Side-chain recognition between a minibinder and a nematode glutaredoxin

The target was a glutaredoxin from Rhabditida, a member of a family of small proteins that work with glutathione. Its sequence was: MLRALQRSFISTSRLYSTATPKLSSELKNKIDKMVKADDVVVFMKGTQQEPMCGFSRNVKLVLDFHDVKFKDYNVLEDQELREGVKAYSEWPTIPQVFVKGEFVGGCDIVVQMHKDGEIS

The starting binder was a helical protein of 88 residues: MSLEEMIERLYRRMIREVRRKVKDPIEFELVKGYIDGLAEDLYEADEEGASKEEVLEILEDRAKRQRIFKDVGFDVRAIRKAMRKVRQ

Computed backbone of the complex, before any changes:
Amino acid sequence: MLRALQRSFISTSRLYSTATPKLSSELKNKIDKMVKADDVVVFMKGTQQEPMCGFSRNVKLVLDFHDVKFKDYNVLEDQELREGVKAYSEWPTIPQVFVKGEFVGGCDIVVQMHKDGEIS
Amino acid sequence: MSLEEMIERLYRRMIREVRRKVKDPIEFELVKGYIDGLAEDLYEADEEGASKEEVLEILEDRAKRQRIFKDVGFDVRAIRKAMRKVRQ
């Protein structure tokens, strides 16, 4: 919580004076529809067939291990989406996992849920 | 040394420790995924002009969130000491 806000501030501090990302109502509505399009939605770097970063790869690994089907969106193909989903969820990193339209967490949370036996 | 060189040395050290300490294949892949992702974030921050203080904050944040980095030899004090040698 506090660290996520601190990290978001750090991540955007180099851009603060020139471009502070804002979530347009058009982009917000698009993302709202995307997170509700499937029971489990993952915004990731790459695809579930070819994850392009270690954090995205870990989310795929956990979800596949538990036989959880999901819809992926590759943020590397859409920089506006990549930054927009961070504003939408108020979470500063990729991947991001949504369940039935609600933000659950990123890599850290999903892996911790796996270790705690909370996924099923 | 440069920030990039420090990131590379940290990455190689962590990978070496994971190979030595982690035997379970699933756990190994999860730990490797974290280390790869951390390195990718640090390189991206460096490319975007992050200060060494900003890089240290990323490293410290990850150390506090995840015990697994401690298991692979991630020592915040040693990293802070090494960071003093980084130019810019």

The site was mostly helical, running from target Cys53, Gly54 and Phe55 past Arg57 and Asn58 to Leu61, with Cys107, Asp108 and Val111 alongside. The binder's second helix made most of the contacts. All structures and effects described here were predicted by a structural model and, though plausible, were not verified by experiment.

Each design was made from, and compared with, the best one so far, called the baseline. Mutations always refer to the binder, and the residues they touched to the target.

1. Glu29Ser and Gly33Ile in the second helix were combined with Gly49Glu in a loop. Glu29 had grazed target Asn58 and Leu61, Gly33 had lain near Gly54, Phe55, Arg57 and Asn58, and Gly49 had no steady partner. In silico, affinity declined steeply relative to the starting binder. No reliable bound arrangement emerged, perhaps because a branched side chain could not fit where glycine had faced the target.

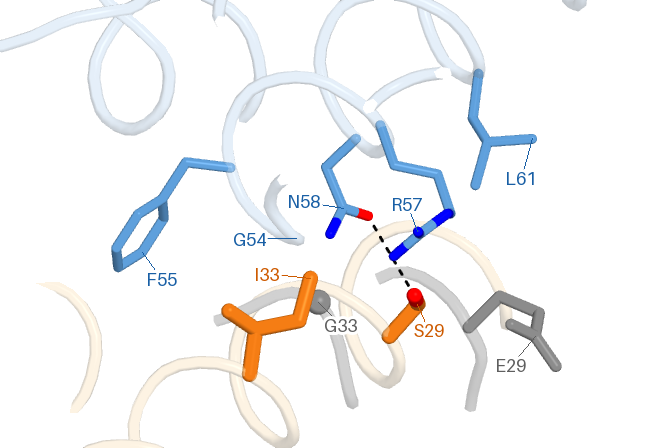
Gly33Ile and Glu29Ser beside target Phe55, Asn58 and Leu61, with old side chains gray, new ones orange and target residues blue. Only one of the repeated predictions is pictured each time, with dashes for its possible hydrogen bonds; the text counts only contacts that most of the models share.

2. Ile26Phe, Tyr34Met and Ala45Leu all lay in the second helix. Ile26 had just reached target Leu61, Tyr34 had rested on Phe55, Cys107 and Val111, and Ala45 had been free. What followed was a predicted enhancement of binding, and this design became the baseline. The binder shifted, placing Phe26 against target Leu61, Phe65 and His114, Met34 against Phe55, Cys107 and Asp108, and Leu45 against Leu15. The phenyl ring plausibly covered a largely nonpolar patch beyond isoleucine's reach, though its share of the gain was not isolated.

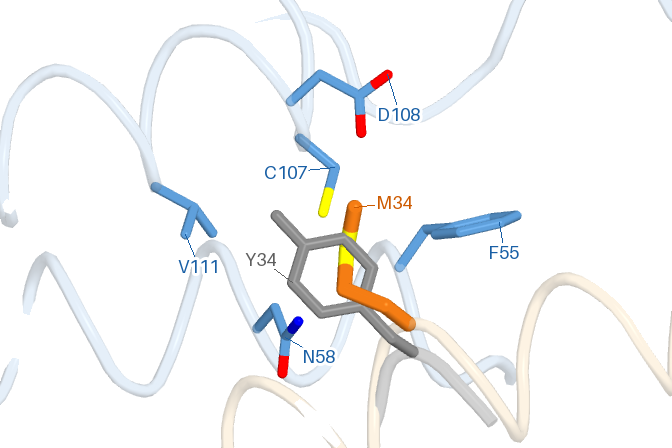
Tyr34Met among target Phe55, Cys107, Asp108 and Val111.

3. This design carried Leu30Ser, Gly33Ile, Glu40Ser and Glu54Gln. Leu30 had nestled against target Asn58, Leu61 and Val62, while Glu40 had touched Cys53 and hydrogen-bonded to the Gly54 backbone. Gly33 had skimmed the surface, and Glu54 had no partner. With these mutations, the binder was expected to underperform the baseline by far. It could not be placed with confidence, probably reflecting lost hydrophobic packing at position 30, crowding at 33, or both.

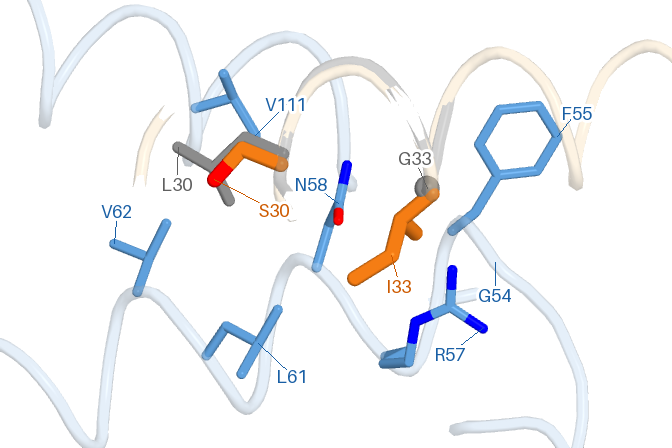
Leu30Ser and Gly33Ile, laid onto the baseline pose, near target Phe55, Asn58, Leu61 and Val62.

4. Phe26Ala, Glu40Leu and Gln66Ser replaced the ring on target Leu61, Phe65 and His114, the acid bonded to Gly54, and an amide bonded to Asp108. Compared with the baseline, they produced much looser modelled binding. The binder moved, Ala26 lost touch with the target, and Ser66 scarcely reached Asp108. Leu40 still met Cys53, but its side chain could accept no hydrogen bond. Any of these losses could have contributed.

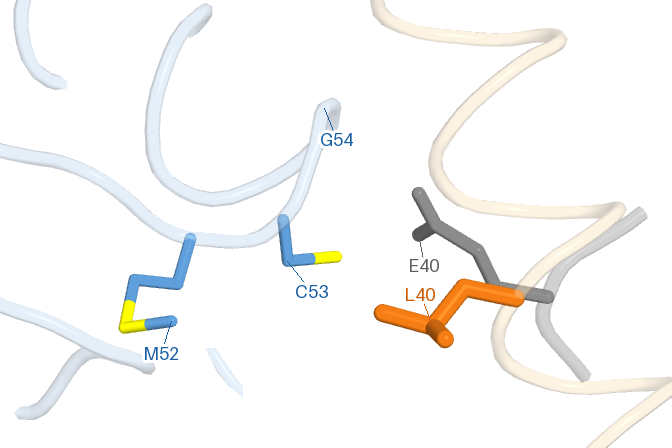
Glu40Leu beside target Met52, Cys53 and Gly54.

5. Leu38Ile, Gln66Leu, Ile68Leu and Asp71Glu came together. Leu38 had brushed target Phe55, Gln66 had bonded to Asp108, Ile68 had brushed Lys115, and Asp71 had been free. Computed affinity improved over the baseline, and all four were carried forward. Ile38 now packed against Phe55 and Leu68 against Gln112, while Leu66 and Glu71 had no steady partners. Binder Glu27 also gained a salt bridge to target Lys115, and binder Phe69 met Val111. Better-fitting nonpolar shapes and the ion pair may have outweighed the lost hydrogen bond.

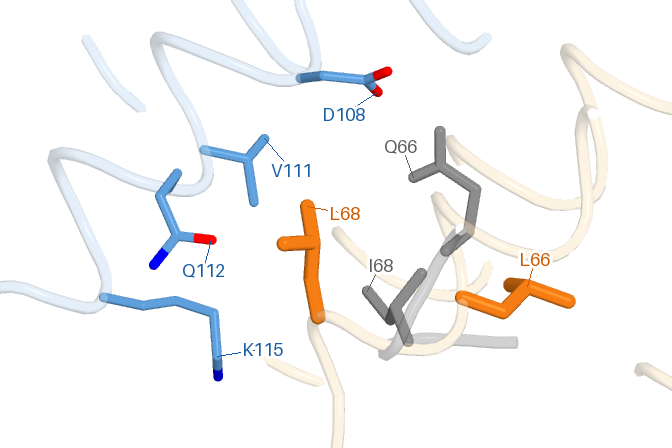
Ile68Leu and Gln66Leu near target Asp108, Val111, Gln112 and Lys115.

6. Asp36Leu, Gly37Lys and Leu68Glu altered a salt bridge partner of target Arg57, a glycine close to Gly54 and Phe55, and the leucine on Gln112. The predicted consequence was severe impairment of binding. No dependable complex formed in the model. Removing an ion pair and putting a long, charged side chain into a tight space were both plausible causes.

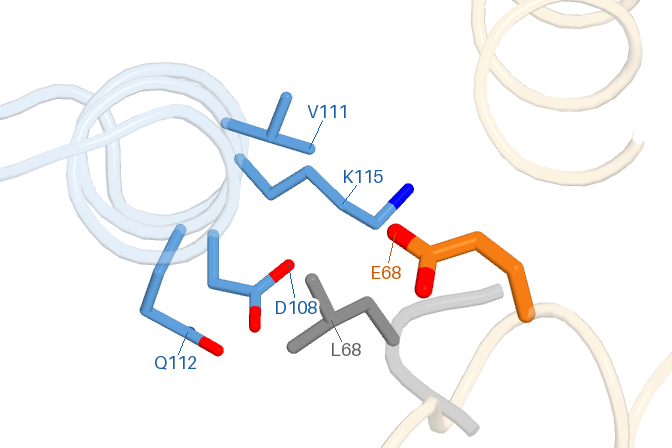
Leu68Glu, superimposed on the baseline pose, near target Val111, Gln112 and Lys115.

7. Phe26Gln and Phe69Leu were joined by Glu44His. Phe26 had covered target Leu61, Phe65 and His114, Phe69 had leaned on Val111 and Lys115, and Glu44 had no lasting contact. The variant was expected to fall far short of the baseline. Its position on the target was uncertain, but polar glutamine was probably a poor substitute for a ring on hydrophobic surface.

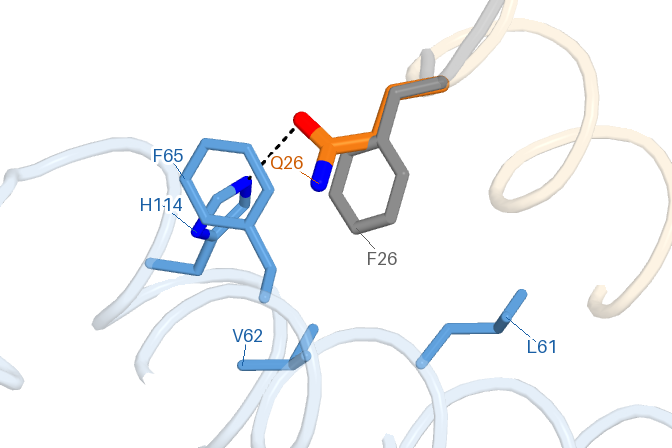
Phe26Gln facing target Leu61, Val62, Phe65 and His114.

8. Phe26Trp enlarged the ring on that same patch, alongside Asp41Gly, Glu44Val and Glu48Gly. Asp41 had grazed target Phe55, Glu48 had grazed Arg14, and Glu44 had been free. Together they gave far looser predicted binding than the baseline. Trp26 kept the ring's partners and added Val62, but the binder shifted and its Leu30 lost Leu61 and Val62. The indole may have displaced its neighbour, and the new glycines may have destabilized the helix.

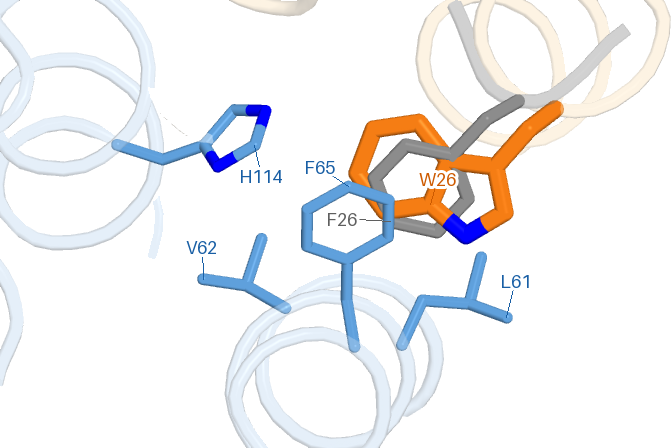
Phe26Trp beside target Leu61, Val62, Phe65 and His114.

9. The mutations were Phe26Ile, Glu40Gln, Glu54Leu and Ile58Glu. Phe26 had occupied its patch, Glu40 had engaged target Cys53 and Gly54, Ile58 had touched Leu15, and Glu54 had no partner. In silico, affinity declined relative to the baseline. Gln40 preserved glutamate's contacts, as an amide can also accept a hydrogen bond. Ile26, however, retained only Phe65, and Glu58 left Leu15, so reduced nonpolar packing seemed the likelier cause.

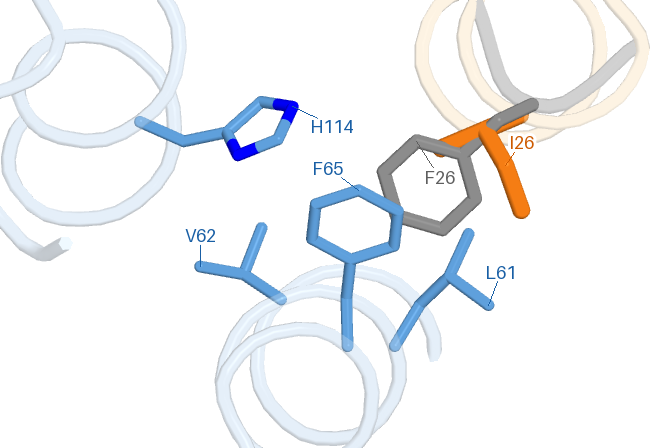
Phe26Ile near target Leu61, Val62, Phe65 and His114.

10. Phe26Ile was combined with Met34His, Arg62Gln and Leu68Ile. Besides Phe26 on its patch, Met34 had lain on target Phe55 and Cys107, and Leu68 on Gln112, while Arg62 had been free. What followed was essentially no net effect on predicted binding, and the baseline stayed. Ile26 again held only Phe65, but His34 hydrogen-bonded to Asn58 and Asp108, Gln62 bonded to Tyr16 and touched Leu15, and Ile68 met Val111. These gains may have offset the missing phenyl ring.

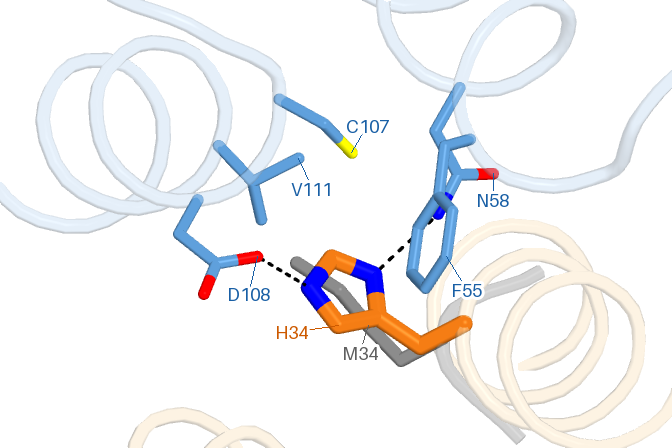
Met34His among target Phe55, Asn58, Asp108 and Val111.

11. Phe26Ile, Met34Tyr and Leu38's return through Ile38Leu restored starting residues, with Arg62Gln added at a free position. Phe26 had spanned its patch, and Met34 and Ile38 had shared target Phe55. So changed, the binder was expected to underperform the baseline. In a shifted pose, Tyr34 packed broadly and bonded to Asp108, but Ile26 kept only Phe65, Leu38 hardly reached Phe55, and Gln62 found no partner. Tyrosine apparently could not compensate for the thinner packing around it.

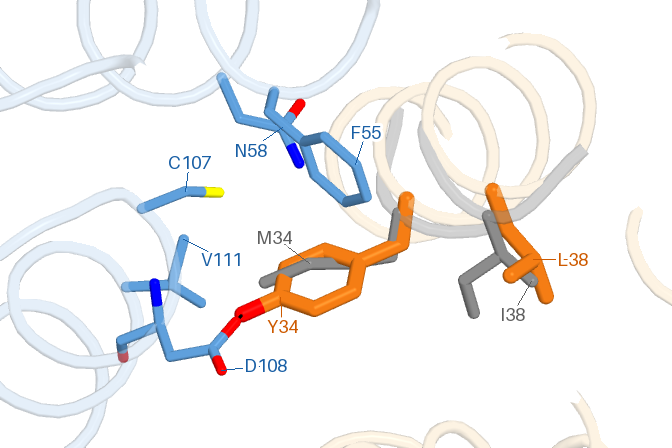
Met34Tyr and Ile38Leu near target Phe55, Cys107, Asp108 and Val111.

12. Phe26Trp, Gly33His and Glu57Met changed the ring beside target Phe65, the glycine facing Gly54 and Asn58, and an unengaged glutamate. They produced looser modelled binding than the baseline. Trp26 again reached target Val62 while binder Leu30 lost it. His33 packed against Gly54, Arg57 and Asn58 and hydrogen-bonded to Asn58. The added contacts did not explain the decline, although crowding was possible.

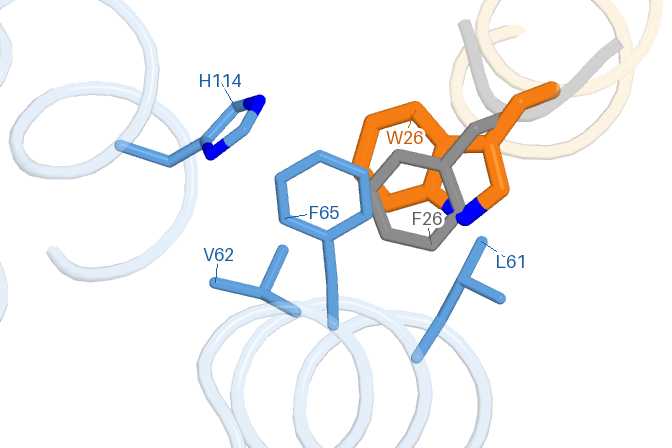
Phe26Trp with target Leu61, Val62, Phe65 and His114.

13. Ile38Trp, Leu45Ala and Glu54Phe were made together. Ile38 had rested on target Phe55, Leu45 had brushed Leu15, and Glu54 had been free. Computed affinity fell below that of the baseline. Trp38 still met Phe55, Ala45 lost contact, and Phe54 reached Tyr16. These contacts offered no clear reason for the result.

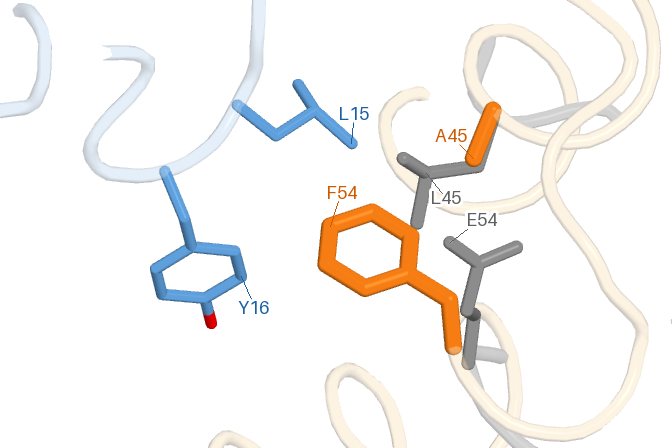
Glu54Phe and Leu45Ala near target Leu15 and Tyr16, with the old binder laid onto the new pose.

14. Glu60Leu, Arg67Lys and Met83Ile lay in the third, fourth and fifth helices, where none of the old residues had steadily touched the target. The predicted result was enhanced binding, and this design became the baseline. As the pose shifted, Lys67 settled against target Gln112 and binder Glu71 formed a salt bridge with Lys115, while binder Arg65 left Asp108 and Phe69 left Val111. Leu60 and Ile83 made no steady contact. A better-seated fourth helix may have accounted for the gain.

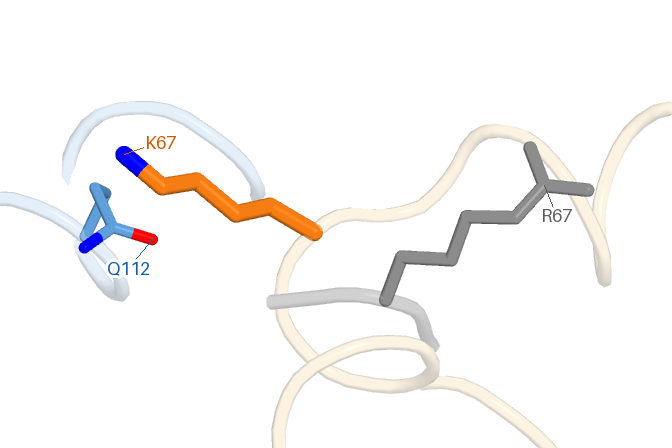
Arg67Lys beside target Gln112, with the old binder laid onto the new pose.

15. This design carried Glu29Asp, Met34Leu and Leu45Lys. Glu29 had grazed target Asn58 and Leu61, Met34 had spanned Phe55, Cys107 and Asp108, and Leu45 by now had no partner. With these mutations, the binder was expected to trail the baseline. Contacts at positions 29 and 45 were unchanged, but Leu34 kept only Phe55. Branched leucine probably lacked the reach of the longer, flexible methionine.

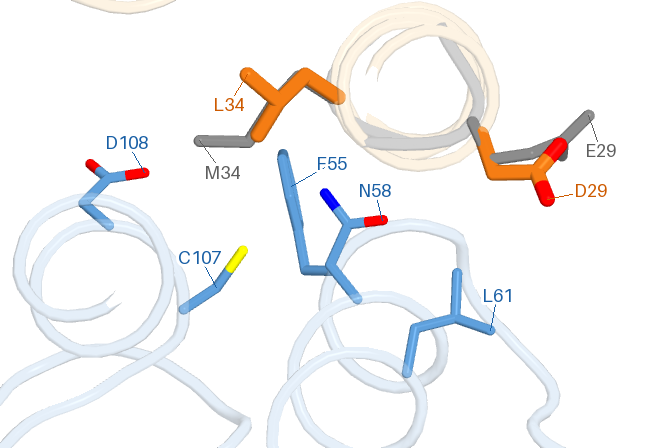
Met34Leu and Glu29Asp near target Phe55, Asn58, Leu61, Cys107 and Asp108.

16. Gly37Tyr, Glu48Ser and Leu68Glu replaced the glycine near target Gly54 and Phe55, a free glutamate, and the leucine now lying on Lys115. They produced much looser predicted binding than the baseline. Tyr37 packed against Phe55, but binder Ile38 lost that contact and Glu40 lost its bond to Gly54. Glu68 only skimmed Val111 and Lys115, and the salt bridge from binder Glu27 disappeared. Bulk at position 37 and charge at 68 may each have disturbed the fit.

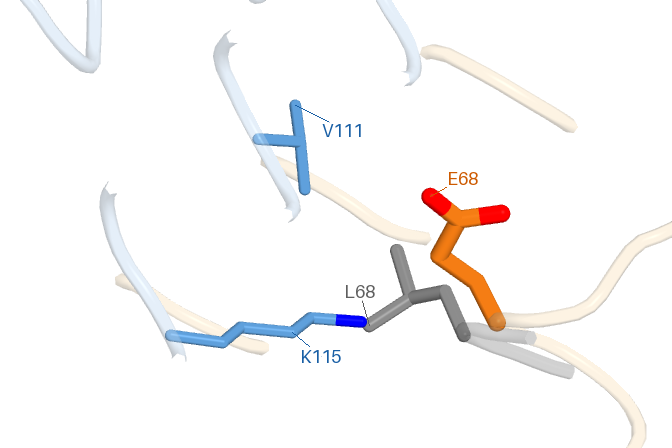
Leu68Glu beside target Val111 and Lys115.

Design 14 was the best overall, with a confidently modelled interface and far better predicted binding than the start. It combined the mutations of designs 2, 5 and 14 in this sequence: MSLEEMIERLYRRMIREVRRKVKDPFEFELVKGMIDGIAEDLYELDEEGASKEEVLEILLDRAKRLKLFKEVGFDVRAIRKAIRKVRQ

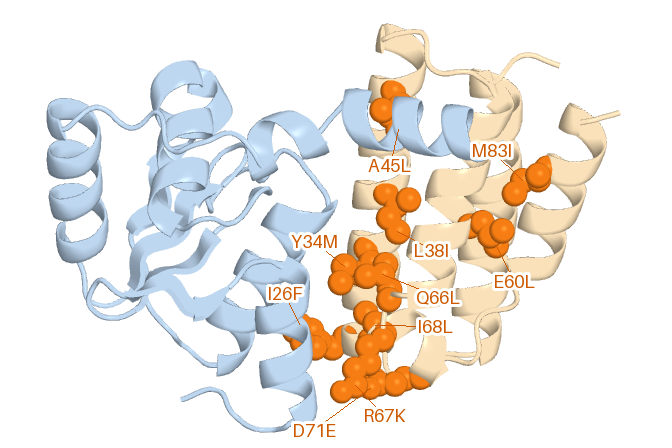
The final complex, with the target pale blue, the binder pale orange and side chains that differ from the start as orange spheres.

The predictions favored a nonpolar stripe along the binder's second helix: Phe26 on target Leu61, Phe65 and His114, Leu30 on Asn58, Leu61 and Val62, Met34 reaching from Phe55 to Cys107, and Ile38 on Phe55. Histidine at 34 appeared tolerable in one combination. Acids bordered the stripe, with binder Asp36 pairing with target Arg57, Glu40 bonding to the Gly54 backbone, and Glu27 pairing with Lys115. From the fourth helix, binder Lys67 met target Gln112, while Leu68 and Glu71 engaged Lys115.

The predictions disfavored designs with bulky replacements for binder Gly33 or Gly37, alanine, glutamine or tryptophan at 26, serine at 30, or glutamate at 68. Because mutations always came in groups, these preferences remained inferences, but they pointed to side chains sized to the surface, since extra contacts alone did not ensure better predicted binding.